A helical minibinder against a Bacillus cereus DUF2187 protein

The starting design is a 75-residue minibinder that lays its second and fifth helices against strands and loops of the target, a DUF2187 domain-containing protein from Bacillus cereus. Every structure and outcome here is a computational model's view of the interface, with no laboratory measurement behind it.

Target sequence: MDKMKSFSTIKIGDNVQFPYRKDTSLQLSGSVVKIFENTIIVDITEMLQRDGRINEIEDRQLVKHGIYKRINIRKKNL

Starting design: QETVEEIVNMFEENSPEGLYTLFAYYLADPAVVKKLGKKTIKKIRKKVIQRAKGKDKELYEDFIDDLEKLARKLA

Structure prediction before any mutation:
């Protein structure tokens, strides 16, 4: 039960963290904008703007289920 | 009307990650999937599998499976 909690309950608008596919040492984070059976799409624009990396990394990330974990972003939980 | 080949080539010419852009931006929109239809998605699948390389291939195969399933639901 506990193993499946974080990804089996994912919803649009949730915030997730996952390794970048082109450099797994880099952790990306953003909000889920689409959910498919095997994959999700995450919008990381806010992270890229905050970190000054716009144009360095694609602002939409295609991610397989099981790779990401849900996170809490303080301001977004209000 | 643009062919599947022209669509795929347009994305590949504009970016080293052209196939990724095709998936993450264009095909990720359910309205686009519905407009293209199941037959067109299958043609795109064939082109992508032929062109996908390295570690991204498994990711693209998973996503294309998702798109084909979505196309059946919207048909």
């Amino acid at each position: 039960m506990d193993k499946m909690k974080s990804f089996s309950t994912i919803k649009i608008g949730d915030n997730v963290q996952f390794p970048y596919r082109k450099d797994t040492s880099l952790q990306l984070s953003g909000s889920v904008v689409k959910i498919f059976e095997n994959t999700i799409i995450v919008d990381i624009t806010e992270m890229l703007q905050r970190d000054g990396r716009i144009n360095e990394i694609e602002d939409r990330q295609l991610v397989k289920h099981g790779i990401y974990k849900r996170i809490n972003i303080r301001k977004k939980n209000l | 009307q643009e062919t599947v080949e022209e669509i795929v080539n347009m994305f590949e010419e504009n970016s080293p990650e052209g196939l990724y852009t095709l998936f993450a931006y264009y095909l990720a929109d359910p309205a686009v999937v519905k407009k293209l239809g199941k037959k067109t998605i299958k043609k795109i699948r064939k082109k992508v599998i032929q062109r996908a390389k390295g570690k991204d291939k498994e990711l693209y195969e998973d996503f294309i499976d998702d798109l084909e399933k979505l196309a059946r639901k919207l048909a």

From the second helix, Glu17 forms salt bridges with target Arg21 and Lys22, while Tyr20 and Tyr25 hydrogen-bond to the target backbone around Arg60. From the fifth, Asp56 pairs with target Arg21, Glu58 and Asp62 with target Lys64, and Lys69 with target Glu37. Binder Leu59 and Phe63 rest on target Leu62, and binder Asp66 hydrogen-bonds to target Asn38 and Thr39. This design is the first baseline, and any design that ranks above the baseline replaces it.

The mutation D66Y ranks far lower. Binder Asp66 lies against target Phe36 and hydrogen-bonds to both the backbone and side chains of Asn38 and Thr39. With tyrosine, the model cannot place the binder reliably. A compact carboxylate can accept several hydrogen bonds at once, a role that a bulky phenol probably cannot fill.

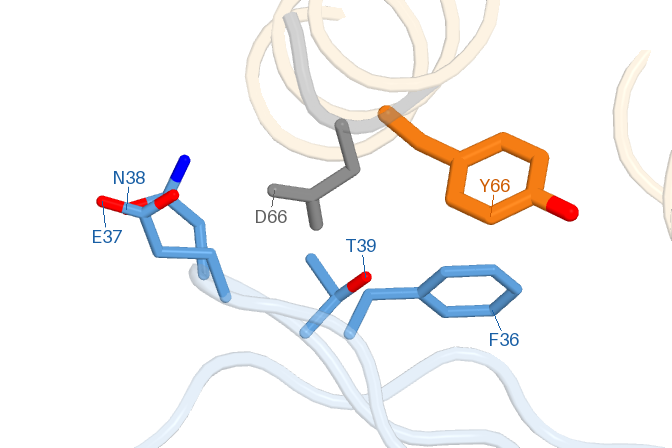
D66Y laid onto the earlier pose beside target Phe36, Glu37, Asn38 and Thr39, with the old side chain gray, the new one orange and target residues blue. Only one of the repeated predictions is pictured each time, with dashes for its possible hydrogen bonds; some don't hold up in repeat predictions, and the text doesn't count them.

Y20K+Y25K+D66E is predicted to be severely damaging. No dependable pose remains. Two rings that pack and hydrogen-bond near target Arg21 and Arg60 become flexible cations, plausibly unwelcome beside arginines, while the acid at binder position 66 lengthens. The blame cannot be divided among the three.

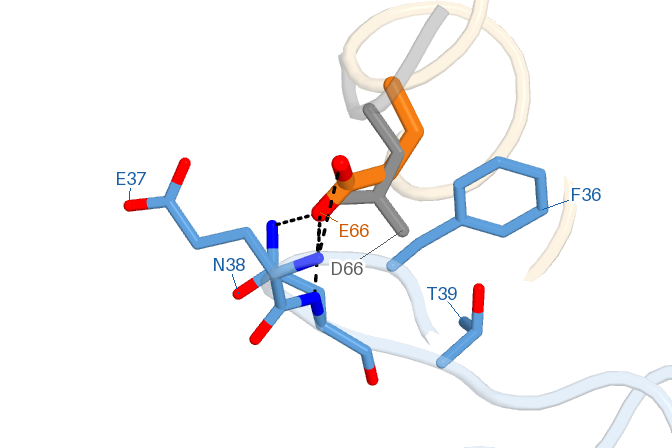
D66E with target Phe36, Glu37, Asn38 and Thr39.

With E58F, predicted binding is greatly reduced. Binder Glu58, on the fifth helix, forms a salt bridge with target Lys64, and the phenylalanine design has no trustworthy placement. A large hydrophobic ring may suit this polar spot poorly, though one lost bridge hardly explains so large an effect.

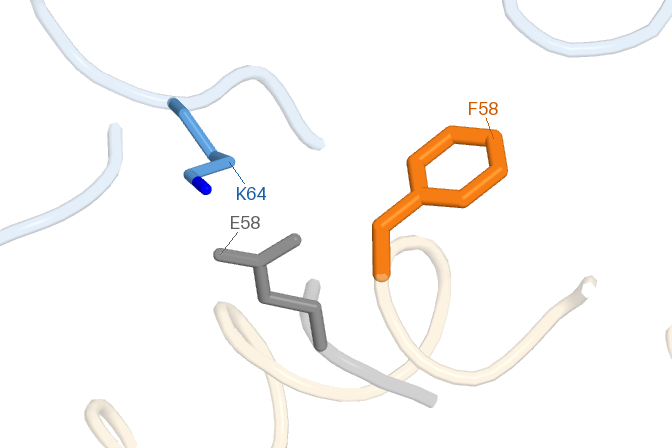
E58F laid onto the earlier pose beside target Lys64.

E58D+L59A+D66E is inferior by the score. The shortened binder residues 58 and 59 lose steady contact with the target, giving up the bridge to Lys64 and the packing on Leu62. Binder Glu66 still hydrogen-bonds to target Glu37 and Asn38 but no longer to Thr39, and binder Tyr20 loses its backbone hydrogen bonds. Glutamate at 66 is thus compatible with a bound pose, although this combination loosens both helices' contacts.

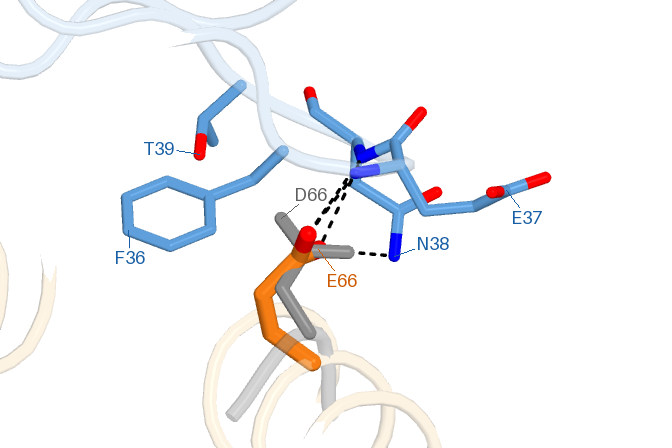
D66E with target Phe36, Glu37, Asn38 and Thr39.

D29M+E58P+L59V ranks far below the baseline. The model finds no convincing arrangement. Binder Asp29 is a loop residue without steady target contact, so suspicion falls on the fifth helix, where proline removes a backbone hydrogen-bond donor and valine offers less reach toward target Leu62 and Lys64.

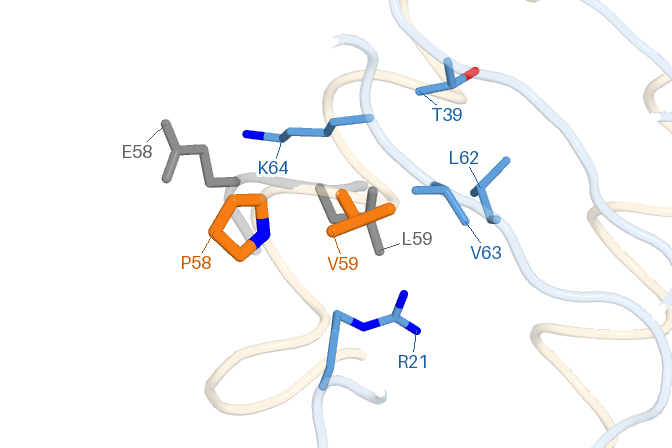
L59V and E58P with target Arg21, Thr39, Leu62, Val63 and Lys64.

The mutation F63A is predicted to be advantageous. Binder Phe63 packs against target Phe36, Thr39 and Leu62, whereas alanine only grazes the latter two. Meanwhile binder Tyr20 gains a hydrogen bond to target Gln61, and binder Leu59 reaches target Val63. Removing the ring may let its neighbors seat better. The bridge from binder Glu58 to target Lys64 disappears, so it is evidently dispensable here. F63A enters the baseline.

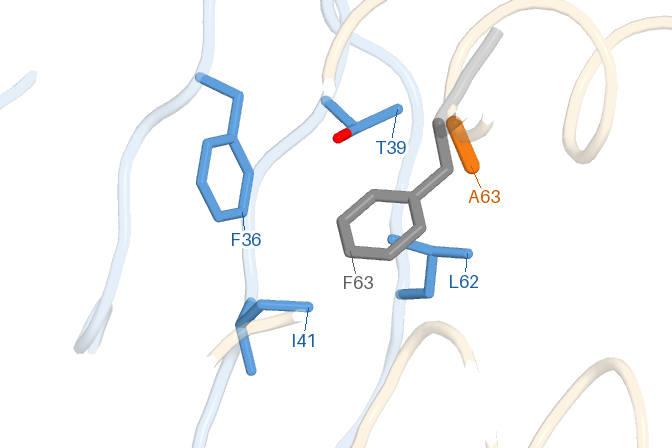
F63A with target Phe36, Thr39, Ile41 and Leu62.

Predicted binding is sharply reduced by E58Y+L59I+L70K. The pose becomes uncertain. Of these fifth-helix residues, Leu59 has the most contact to lose, since Glu58 only brushes target Lys64 and Leu70 target Phe36. The design also puts an aromatic ring at 58 again, but no mutation is isolated.

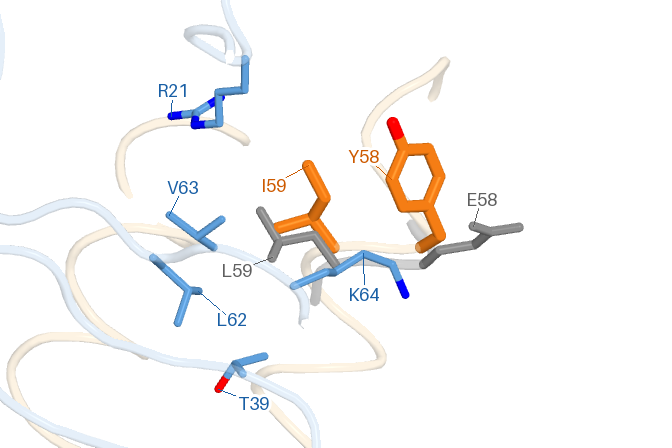
L59I and E58Y laid onto the earlier pose beside target Arg21, Thr39, Leu62, Val63 and Lys64.

Y20F+D65E+D66G is far inferior by the score. Again the binder has no reliable placement. Phenylalanine lacks the hydroxyl of binder Tyr20, which hydrogen-bonds to target Gln61 and Leu62, while glycine removes the carboxylate at 66 and tends to destabilize helices. Either could matter more than lengthening binder Asp65, which hardly meets target Asn38.

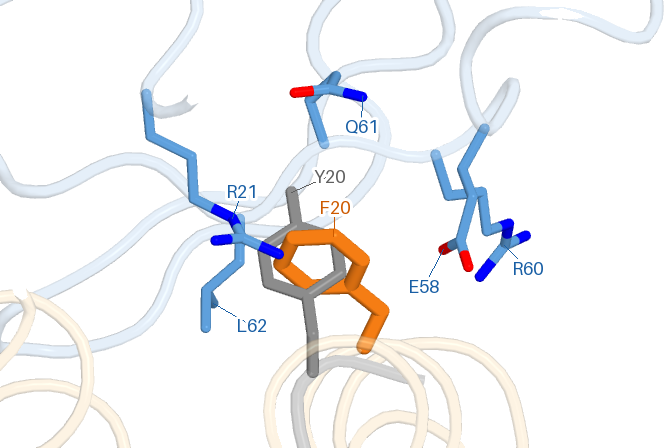
Y20F laid onto the earlier pose beside target Arg21, Glu58, Arg60, Gln61 and Leu62.

Y20W is predicted to be tolerated, ranking about level with the baseline. Tryptophan preserves the packing on target Arg21, Glu58, Gln61 and Leu62, and trades the tyrosine's hydrogen bonds for one to the backbone of target Arg60. The site appears to accept either large ring bearing a hydrogen-bond donor. The baseline keeps tyrosine.

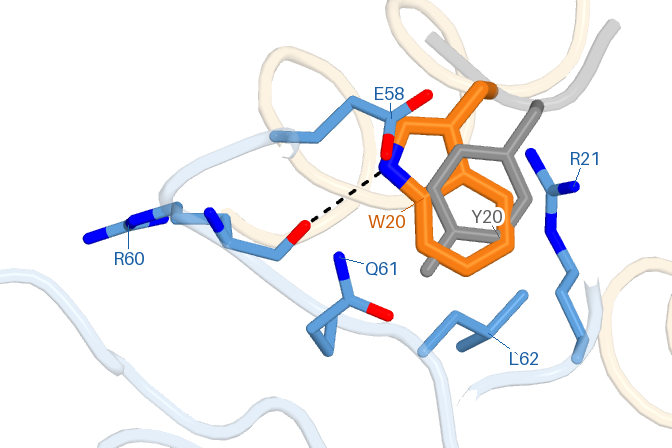
Y20W with target Arg21, Glu58, Arg60, Gln61 and Leu62.

The mutation L59S ranks much lower. Binder Leu59 covers target Leu62, Val63 and Lys64, but serine manages only a faint contact with Lys64. Binder Tyr20 also loses its hydrogen bond to target Gln61. This single change suggests that nonpolar bulk at 59 helps hold the interface together.

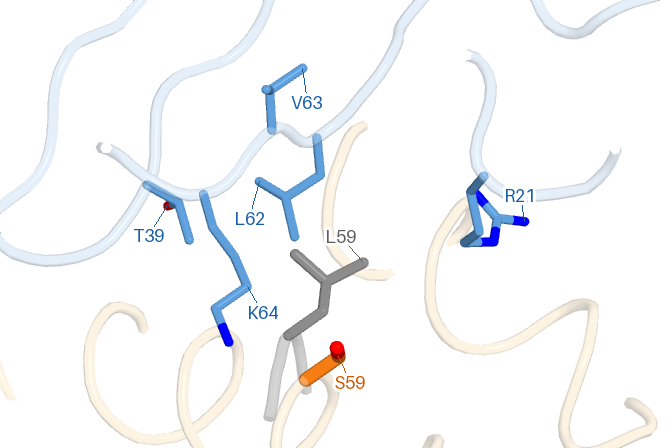
L59S with target Arg21, Thr39, Leu62, Val63 and Lys64.

F23P+K55Q+E58R is predicted to be very damaging. All three binder positions have only marginal target contacts beforehand. Afterward, Pro23 just reaches target Leu62, the other two have no steady partner, and binder Tyr20 loses its bond to target Gln61. Proline may distort the second helix, and arginine brings positive charge toward target Lys64.

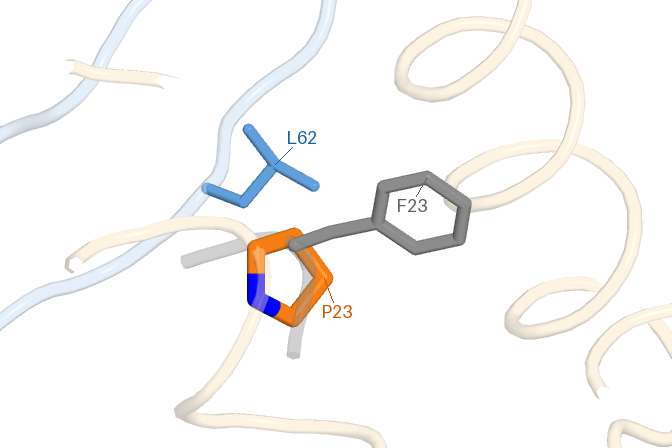
F23P with target Leu62.

With F23L+A28E+K69S, predicted binding is improved. Binder Ala28 rests on target Phe36, whereas the longer Glu28 lies against Lys34, Ile41 and Arg60 and forms a salt bridge with Arg60. Binder Leu23 stays in light contact with target Leu62, and binder Leu27 now packs on target Phe36 and Leu62. Ser69 gives up the lysine's bridge to target Glu37. The new contacts plausibly outweigh the losses, but credit belongs to the set, and all three mutations join the baseline.

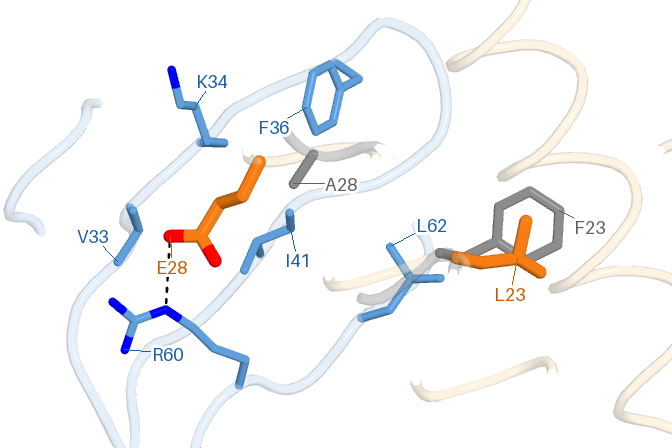
A28E and F23L with target Val33, Lys34, Phe36, Ile41, Arg60 and Leu62.

T21M+Y60A+E61L ranks lower. Binder Met21 packs on target Glu58, which threonine scarcely reaches. Ala60 loses the tyrosine's slight contact with target Arg21, and binder position 61 has no steady partner either way. The likelier cost is indirect, as binder Tyr20 loses its hydrogen bonds and its packing on target Leu62.

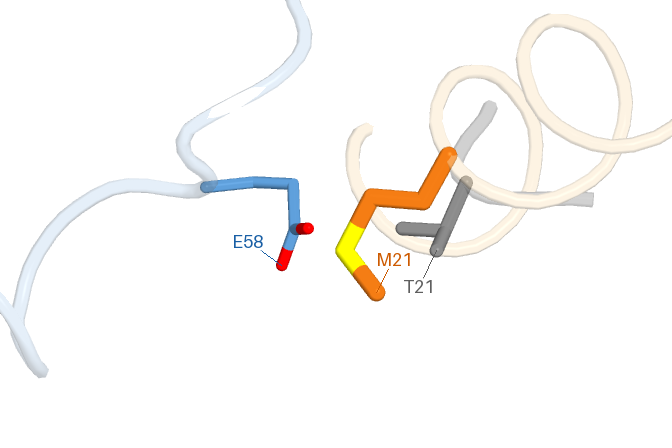
T21M with target Glu58.

Predicted binding is reduced by E17W. In this baseline, binder Glu17 is only loosely in touch with target Arg21 and Lys22, and tryptophan makes no steady contact. Binder Glu28 also slips off target Ile41. An acid near this basic loop may help even without a firm salt bridge.

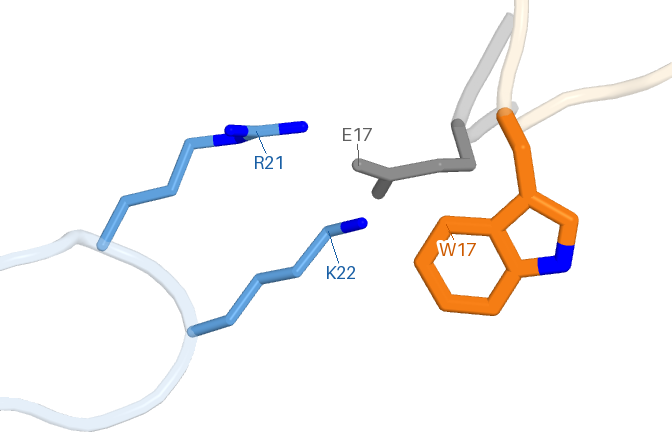
E17W with target Arg21 and Lys22.

T21R+L23Q+E58K falls far below the baseline by the score. The new binder Arg21 forms a salt bridge with target Glu58, and binder Gln23 packs on target Leu62. However, binder Lys58 finds no partner, Leu27 leaves target Leu62, and Glu28 loses packing on target Arg60. Added positive charge and a polar group beside a leucine may both cost, though the contacts do not fully explain the size of the drop.

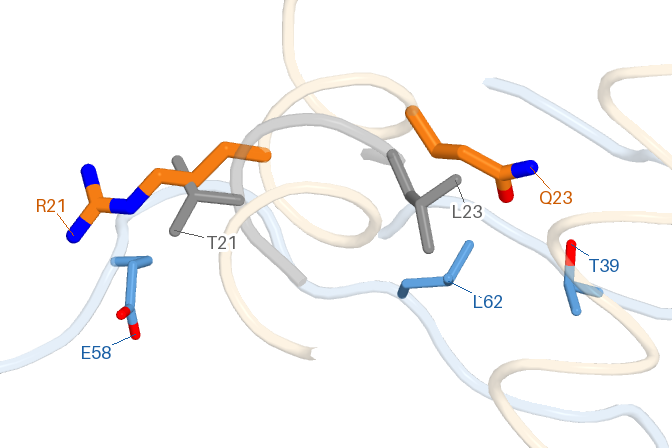
L23Q and T21R with target Thr39, Glu58 and Leu62.

E17D+K38L+D62S ranks higher. Binder Asp17 forms salt bridges with target Arg21 and Lys22, replacing the glutamate's loose contact. Binder Ser62 packs against target Lys64, giving up the aspartate's bridge to it and its contact with Asn38. Binder position 38, on the fourth helix, has no steady target contact before or after. The renewed pairing at 17 is a plausible but untested source of the gain, and the three mutations pass into the baseline together.

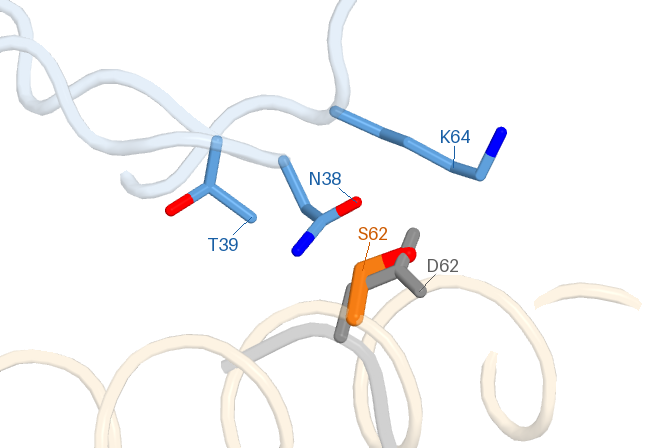
D62S with target Asn38, Thr39 and Lys64.

E28T+E58S+S62A is predicted to be damaging. Binder Thr28 packs on target Lys34, Phe36 and Ile41, but its link to Arg60 changes from a salt bridge to a hydrogen bond. Binder Ser58 hydrogen-bonds to target Lys64, Ala62 makes only glancing contacts, and Leu27 leaves target Phe36 and Leu62. The new contacts apparently do not repay the lost charge pairing and packing.

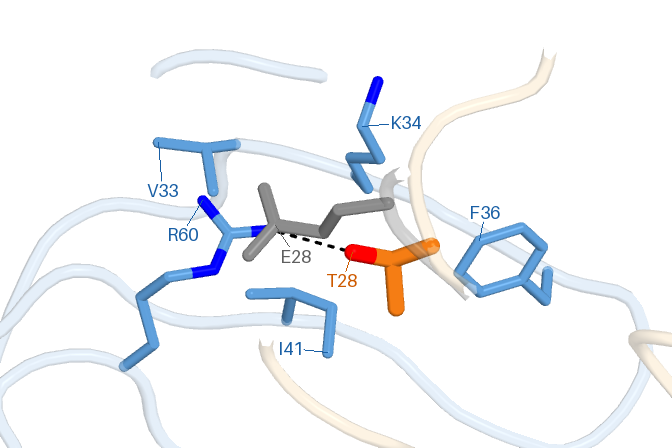
E28T with target Val33, Lys34, Phe36, Ile41 and Arg60.

With Q1S+K47R+R51V, predicted binding is essentially unchanged. These positions, at the binder's amino terminus and on its fourth helix, have no steady target contact in either form, which fits the neutral result. The mutations are not retained.

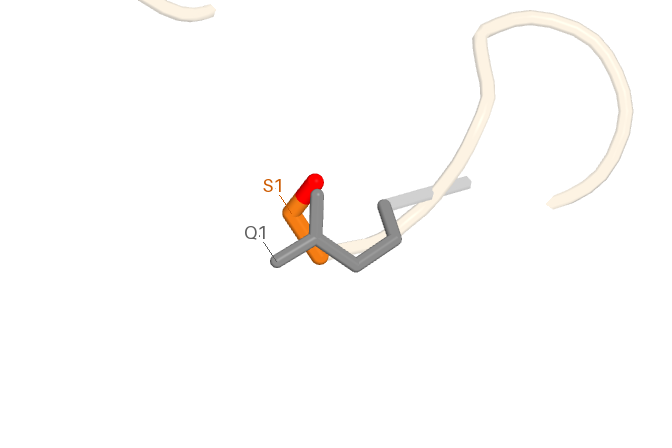
Q1S, with no target residue close enough to be drawn.

E2M+Y20I+S62A is inferior to the baseline by the score. Binder position 2 makes no steady target contact, and Ala62 packs on target Lys64 as serine does. The clearest change is at binder position 20, where isoleucine keeps contact with target Arg21 but loses the packing on Leu62 and the tyrosine's hydrogen bonds. This points to the missing polar ring, without isolating it.

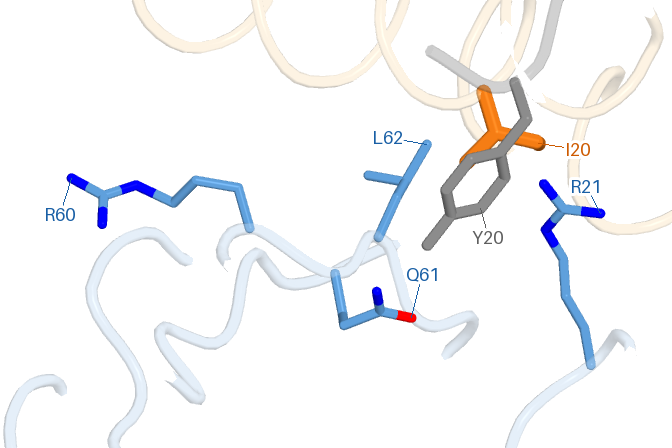
Y20I with target Arg21, Arg60, Gln61 and Leu62.

The best design overall carries E17D+F23L+A28E+K38L+D62S+F63A+K69S. It ranks far above the starting design, and its interface is predicted with confidence.

Final design: QETVEEIVNMFEENSPDGLYTLLAYYLEDPAVVKKLGLKTIKKIRKKVIQRAKGKDKELYESAIDDLESLARKLA

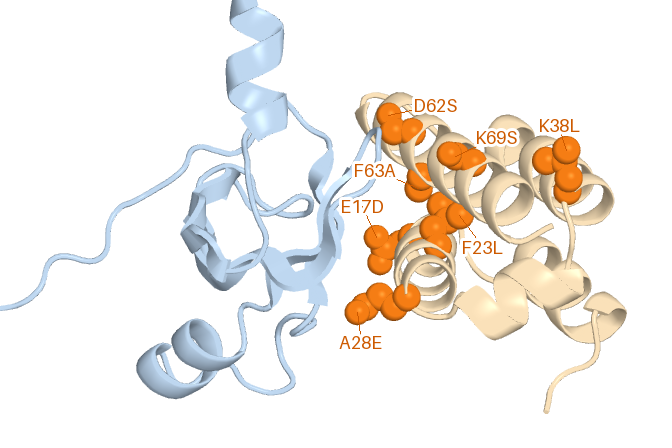
The whole final complex, with the target pale blue, the binder pale orange and side chains that differ from the start as orange spheres.

For this target, the predictions favor a nonpolar center flanked by acids. Binder Ala24, Leu27 and Leu59 cover target Leu62, with Leu27 also reaching Phe36, and position 63 does better as alanine than as phenylalanine. Position 20 suits a large hydrogen-bonding ring, tyrosine or tryptophan, beside target Arg21, Gln61 and Leu62. Binder Asp17 and Asp56 pair with target Arg21, Asp17 also with Lys22, and Glu28 with Arg60, while binder Lys55 bonds to the backbone of target Arg21. Position 66 is best left as aspartate, hydrogen-bonding to target Glu37, Asn38 and Thr39 despite the like charge of Glu37. A small serine serves at binder position 62, and a salt bridge to target Lys64 is not required.

The predictions argue against a small polar residue at binder position 59 and against the bulky rings tried at 17, 58 and 66. Less directly, since they appear only in combinations, they disfavor proline or glycine in the contacting helices and positive charge at binder position 58.